User: The target is a dinitrogenase iron-molybdenum cofactor biosynthesis domain-containing protein from Candidatus Methanomassiliicoccus intestinalis, and the binder is an antibody Fv.

Target sequence: MKLCVSAEDPELESLVAEEFGHADYFIIYDSETREWNAYPNEATISAEGSGIMAAEQVVKLGPEVVLTGFVGPHGKKILEDAGIKLVFDEDGTVRSSIDRWLKKQ

Starting binder: VH: EVQLVESGGGVVQPGRSLRLSCAASGFTDDDGSMHWVRQAPGKGPEWVAVISSIIDLKHSADSVKGRFTISRDNSFNTLYLQMNSLGPEDTAVYYCARAAILYSERESSIVLQFWGQGTLVTVSS VL: QSVLTQPPSVSGAPGQRVTISCTGSSSNIGGGNDVHWYQQLPGRAPKLLIFDNNKRPSGVPDRFSGSKSGTSASLAITGLQTEDEAYYYCQSTGSNPLYKVFGGGTKVTVL

Here is the predicted structure of the unmutated complex.
Amino acid sequence: MKLCVSAEDPELESLVAEEFGHADYFIIYDSETREWNAYPNEATISAEGSGIMAAEQVVKLGPEVVLTGFVGPHGKKILEDAGIKLVFDEDGTVRSSIDRWLKKQ
Amino acid sequence: EVQLVESGGGVVQPGRSLRLSCAASGFTDDDGSMHWVRQAPGKGPEWVAVISSIIDLKHSADSVKGRFTISRDNSFNTLYLQMNSLGPEDTAVYYCARAAILYSERESSIVLQFWGQGTLVTVSS
Amino acid sequence: QSVLTQPPSVSGAPGQRVTISCTGSSSNIGGGNDVHWYQQLPGRAPKLLIFDNNKRPSGVPDRFSGSKSGTSASLAITGLQTEDEAYYYCQSTGSNPLYKVFGGGTKVTVL
Repeated sequence: MKLCVSAEDPELESLVAEEFGHADYFIIYDSETREWNAYPNEATISAEGSGIMAAEQVVKLGPEVVLTGFVGPHGKKILEDAGIKLVFDEDGTVRSSIDRWLKKQ
Repeated sequence: EVQLVESGGGVVQPGRSLRLSCAASGFTDDDGSMHWVRQAPGKGPEWVAVISSIIDLKHSADSVKGRFTISRDNSFNTLYLQMNSLGPEDTAVYYCARAAILYSERESSIVLQFWGQGTLVTVSS
Repeated sequence: QSVLTQPPSVSGAPGQRVTISCTGSSSNIGGGNDVHWYQQLPGRAPKLLIFDNNKRPSGVPDRFSGSKSGTSASLAITGLQTEDEAYYYCQSTGSNPLYKVFGGGTKVTVL
């Protein structure tokens, strides 16, 4: 399963970013291979970021689940329209968020 | 209150084409992705194709790729399935289905909650 | 996309418990994808019965329950009633979250 976590920094020990659209990075983690990559959020790199731009980027990265604190209403609709499951109120490190969610499965 | 109604099924010879329609009514928003799911006699459902409602993504099953095309009317109340090069393996009841967002605790889920009654396509010589 | 495997039929007397298995692979259920269950009465469209492995939509009786472990899922019906005689299908996703995979279905017969 391919997971996406909104992150403050590009590492698994980074903190989960509370607001999806304003995260500095998206970490894509494959739960089967345990391989992962970090991608800068293009919405925060551009002059004016939006939840829409961040959601569109994440849809292209192709995760099945997003772990985050919260998502703005427009970004949420885009992620859900792509069939992506959303898991809210995540905190701590990216690694701990991933481990916590996978353990509940 | 919400309703999905399929039409356009019938009996056709192998190699022919059909176009299915699905009329949607009673929905208060346009957010749900639309799917075609077919069910051959005596078998389980087989997912056929999806079109998303906001970002206009389209996907189809490998078994129909290149032969079937999903589309929708810009009024967003009608879904279509263009079926070309039909064979006996395409004989099924074709359902139109719409995703709903179901919430539980801290999670959202996208689930095929709304289904029409189906339209029968029979491919025989 | 993978086909999920279900037993073709199960049966039970009124009041008994029946279970229906749903076996997938690492590309679907075993990859951590959720399992949903549908009830299909003869001549009718499928109706959502369980979502996200073990959650019931509003209006579904609590005698229906689900679970998931490893590459498999299970639907249980307790207090079996005559109106439970139907086909039951499991559903999950493949590697793309918009792609759906279904089980072959299980006929529940009430004796």

Where is the site?

Reply: It centres on the helical stretch K76–A82, the strand K85–V87 and nearby loops. H: and L: mark the binder's heavy and light chains, target residues have no prefix, and numbering is sequential along each chain. All structures and binding effects here are a model's predictions, plausible but unmeasured.

User: The first step is H:S108G. This CDR-H3 serine hydrogen-bonds to E80 and the L86 backbone and rests against F88. Is the substitution deleterious?

Reply: Yes, it is predicted to be severely so, and no reliable pose emerges. Glycine lacks the hydroxyl and probably loosens the loop where it pairs with the target's strand.

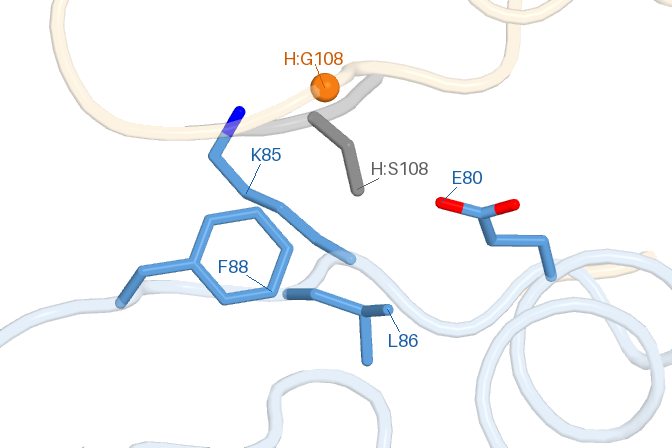
H:S108G on the parent pose near E80, L86 and F88, with the old side chain gray, the new orange and target residues blue. Only one of the repeated predictions is pictured each time, with dashes for its possible hydrogen bonds; the text goes by what most predictions agree on, which may be fewer bonds.

User: CDR-H2's H:I54 lies against K77 and D81, its backbone hydrogen-bonding to D81. How does H:I54L change binding?

Reply: It leaves predicted binding as is. Leucine, similarly sized and hydrophobic, makes the same contacts. The parent sequence stays.

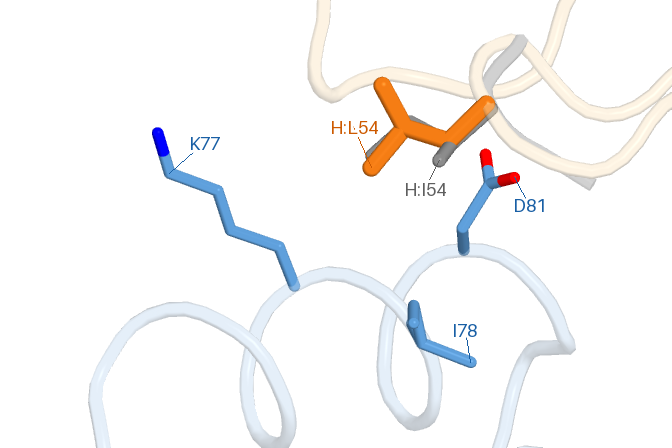
H:I54L beside K77, I78 and D81.

User: H:D31 forms a salt bridge with K77, H:S52 hydrogen-bonds to D81, and L:D52 pairs with K85. Does H:D31S+H:S52A+L:D52P make association less stable?

Reply: Yes, far less stable in the model. The binder shifts pose, with H:S31 against Y39, H:A52 against E42 and L:P52 lacking a steady partner. Losing these polar anchors together may explain it, but no single substitution can be blamed.

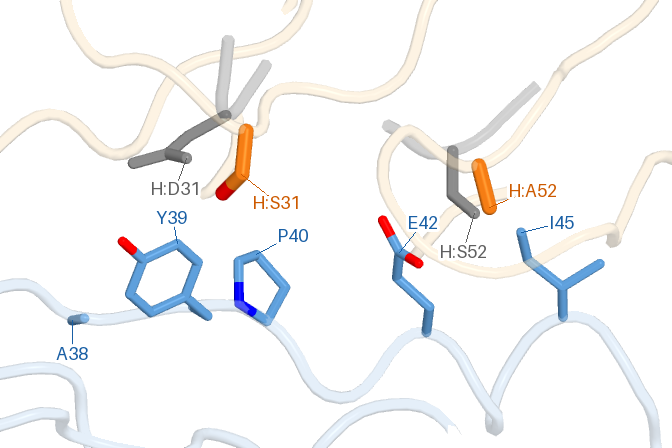
H:D31S and H:S52A near Y39 and E42, with the parent laid onto the variant's pose.

User: H:S52 bonds to D81, H:S109 bonds to K85, and L:P97 sits against E64 and G83. How does H:S52P+H:S109L+L:P97L affect the favourability of binding?

Reply: Computed favourability is essentially unaffected, so none is kept. H:P52 only grazes D81, H:L109 leans on K85, and L:L97 also reaches I84. This packing may offset the lost hydrogen bonds and H:I55's lost contact with V59 and I78.

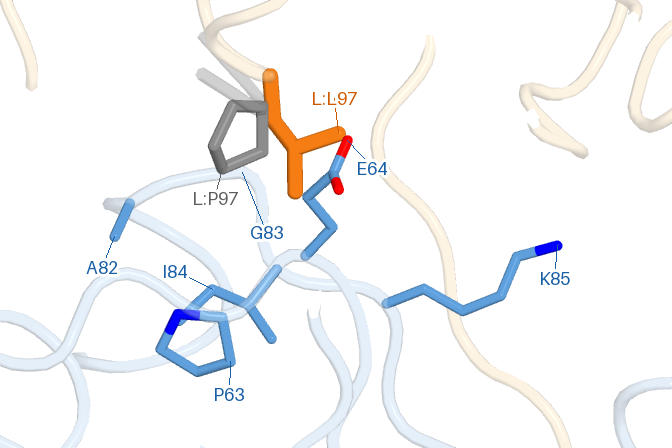
L:P97L near E64, G83 and I84.

User: Rate H:S109D, which replaces that same serine bonded to K85.

Reply: Very harmful, by prediction, with no dependable pose. Aspartate near lysine looks attractive, but H:E107, L:D34 and L:D52 already surround K85. Another acid may repel them, as uncharged leucine would not.

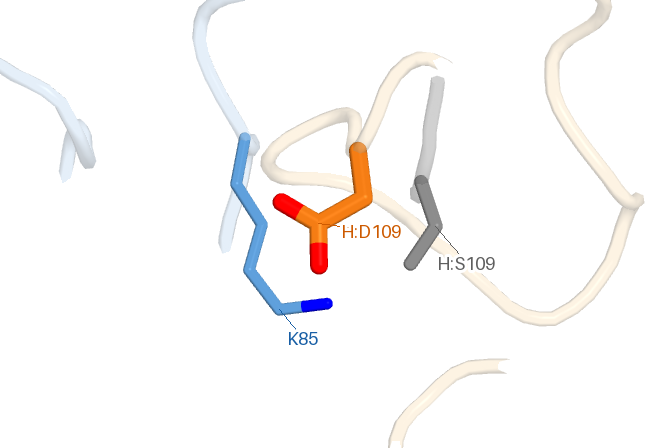
H:S109D beside K85, drawn on the parent pose.

User: H:S53 hydrogen-bonds to D81 through both backbone and side chain. Is H:S53Y deleterious?

Reply: No, it is predicted to be neutral and is not adopted. Tyrosine retains just the backbone bond, suggesting the serine hydroxyl is dispensable.

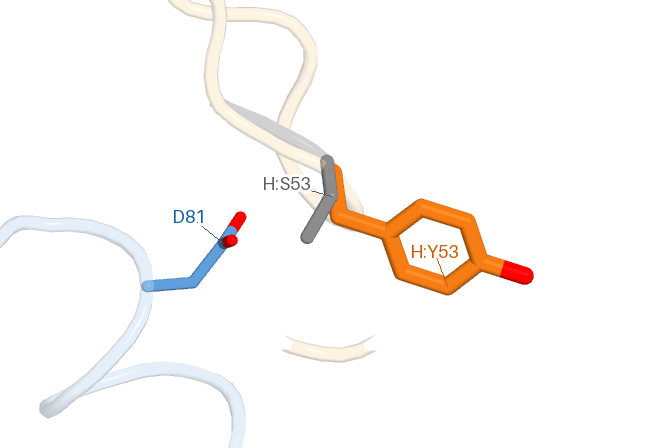
H:S53Y beside D81.

User: H:L57 and L:L98 both touch A82, while H:I110 covers E80 and G83. What does H:L57S+H:I110P+L:L98F do to binding?

Reply: It sharply erodes modelled binding, leaving no trustworthy pose. The snug fit around the helix end may be disrupted, though the individual effects cannot be separated.

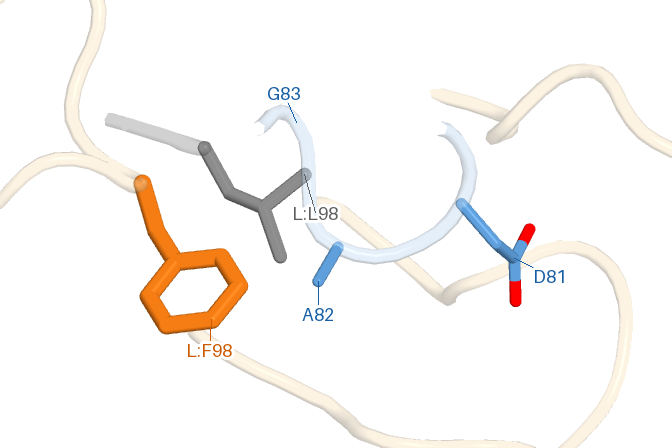
L:L98F near D81, A82 and G83, drawn on the parent pose.

User: H:R106 hydrogen-bonds to the F88 and D89 backbones and pairs with E90, but lies near positive K104. Does H:R106E destabilise association?

Reply: No, predicted stability is about the same, and the parent sequence stands. Glutamate loses the E90 bridge and sits near negative D89, yet keeps the backbone pairing with F88, which may matter more than charge.

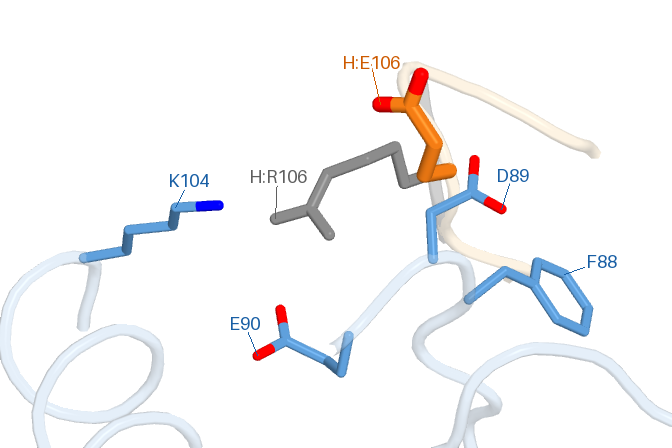
H:R106E among F88, D89, E90 and K104.

User: H:D31 bridges to K77, and CDR-L1's L:N33 touches M1. How is favourability affected by H:D31S+L:N33K?

Reply: It goes up in the prediction, making this the parent sequence. H:S31 merely brushes K77 and D81, L:K33 forms a salt bridge with E64, and H:Y103 gains contact with F88. The new charge pair may outweigh the old, but neither substitution is tested alone.

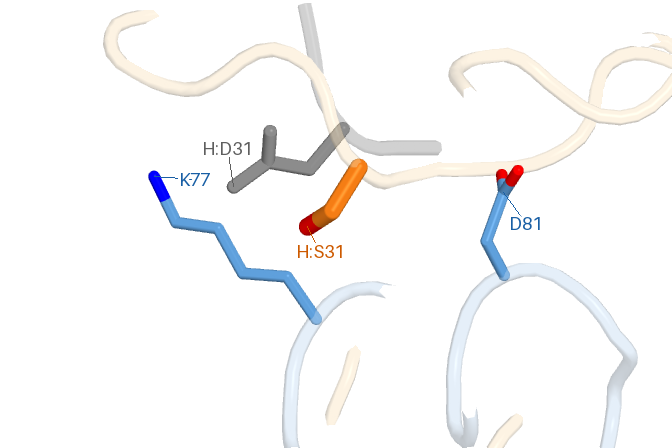
H:D31S near K77 and D81.

User: In this parent, L:G31 only skims M1 and E32. How do you rate L:G31A?

Reply: Beneficial, according to the model, so it is carried forward. Alanine rests against E32, and its backbone hydrogen-bonds to the target's S31. L:G32 and L:D34 also gain bonds to Q105, suggesting the methyl group helps settle this glycine-rich loop.

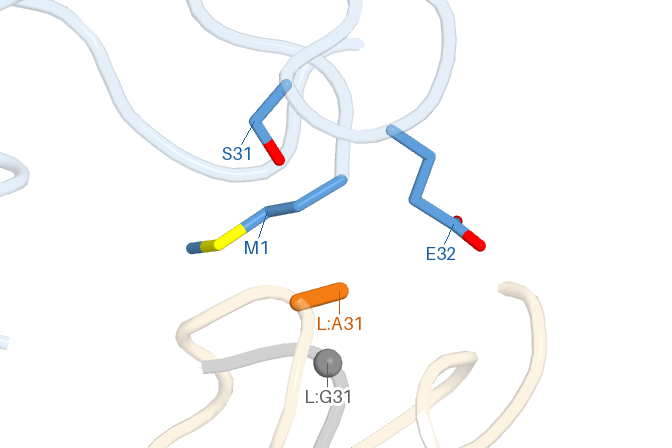
L:G31A near the target's M1, S31 and E32.

User: H:D30 grazes K77, while H:I55 nestles against I78 and A82 with a backbone bond to D81. Is H:D30T+H:I55Y deleterious?

Reply: No, the predicted effect is neutral, and neither is kept. H:T30 has no steady contact. H:Y55 still touches I78 and hydrogen-bonds to E56, perhaps compensating as it and H:S52 lose their bonds to D81.

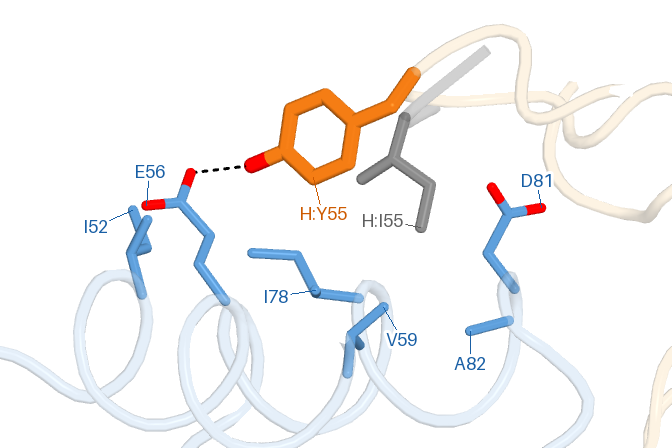
H:I55Y near E56, I78, D81 and A82.

User: H:I54 still contacts K77 and D81. How does H:I54L change binding in the present parent?

Reply: Expected binding again holds level, so isoleucine stays. Leucine preserves the local contacts and seems interchangeable, although H:S52 loses its D81 bond and H:Y103 leaves F88.

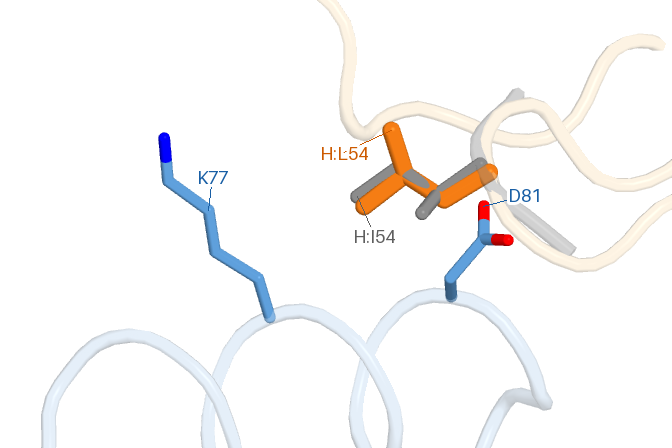
H:I54L beside K77 and D81.

User: H:S31 has only faint contact with D81. Does H:S31A make association less stable?

Reply: No, computed stability hardly moves, and serine is retained. Alanine lightly touches K77, E80 and D81, so the hydroxyl probably contributes little.

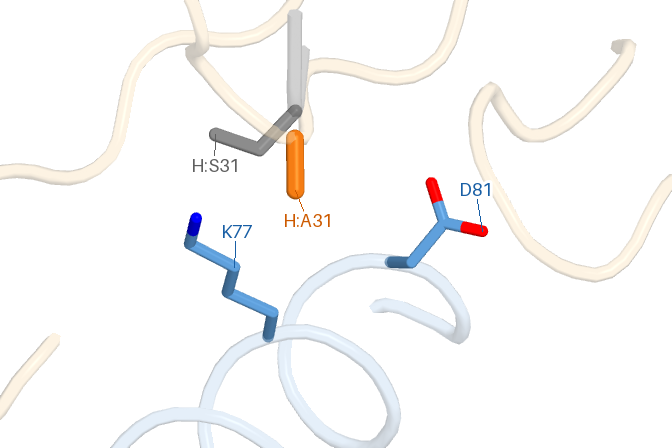
H:S31A near K77 and D81.

User: H:Y103 now hydrogen-bonds to E80 and touches F88, H:I110 covers E80, G83 and I84, and L:I29 has no steady target contact. How does H:Y103E+H:I110P+L:I29L affect favourability?

Reply: Predicted favourability rises, and this becomes the parent sequence. H:E103 forms a salt bridge with K76, H:P110 covers the same patch, and L:L29 stays out of contact. The bridge or a stiffer loop could help, but credit cannot be assigned. Proline evidently can fit here, so the earlier failure containing H:I110P probably involves its companions.

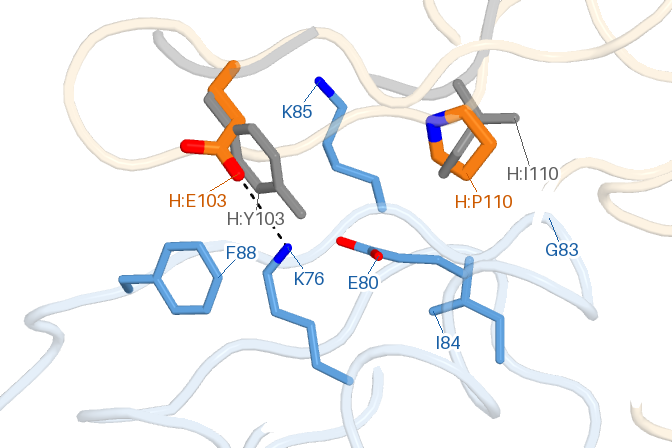
H:I110P and H:Y103E near K76, E80, G83 and I84.

User: The backbone of L:G32 hydrogen-bonds to Q105. Rate L:G32I.

Reply: Harmful, the model suggests, so glycine stays. Isoleucine only brushes M1 and Q105, and the bonds from L:A31 to S31, H:S109 to K85 and H:E107 to W101 disappear. A branched side chain probably distorts this loop.

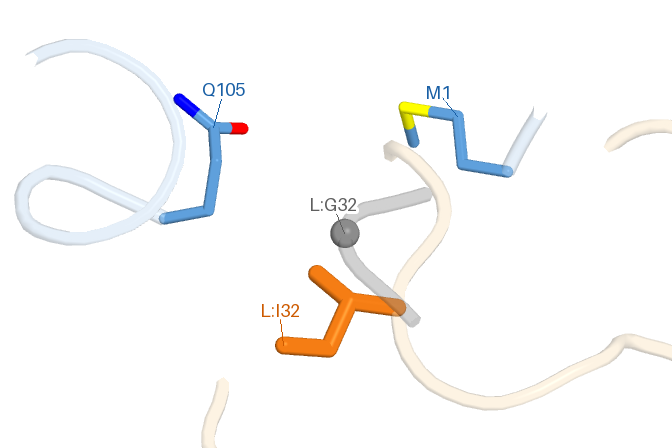
L:G32I near M1 and Q105.

User: Which design is best overall, and what does this target want?

Reply: The best carries H:D31S+H:Y103E+H:I110P+L:I29L+L:G31A+L:N33K. It is predicted to bind far better than the start, with a confidently modelled interface.

Final sequence: VH: EVQLVESGGGVVQPGRSLRLSCAASGFTDDSGSMHWVRQAPGKGPEWVAVISSIIDLKHSADSVKGRFTISRDNSFNTLYLQMNSLGPEDTAVYYCARAAILESERESSPVLQFWGQGTLVTVSS VL: QSVLTQPPSVSGAPGQRVTISCTGSSSNLGAGKDVHWYQQLPGRAPKLLIFDNNKRPSGVPDRFSGSKSGTSASLAITGLQTEDEAYYYCQSTGSNPLYKVFGGGTKVTVL

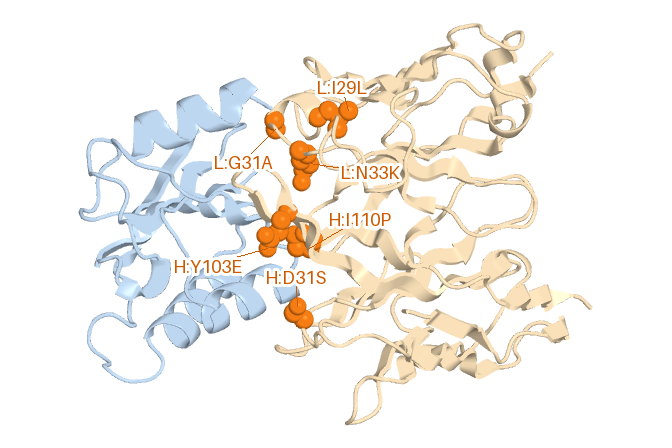
The final complex, target pale blue and binder pale orange, with side chains that differ from the start as orange spheres.

The predictions favour CDR-H3 pairing with the backbone at L86 and F88, with serine at H:108 bonding to E80. CDR-H2 grips D81 largely through its backbone, while hydrophobic residues at H:54, H:55, H:57, H:110 and L:98 cover the helix and its end. H:53 and H:106 tolerate quite different side chains.

The favoured design also matches charges: H:D30 with K77, H:E103 with K76, L:K33 with E64, and H:E107, L:D34 and L:D52 with K85. CDR-L1 does best with small residues, alanine at L:31 and glycine at L:32.

The predictions argue against glycine at H:108, aspartate at H:109, a bulky branched residue at L:32, and removing the polar anchors to K77, D81 and K85 all at once.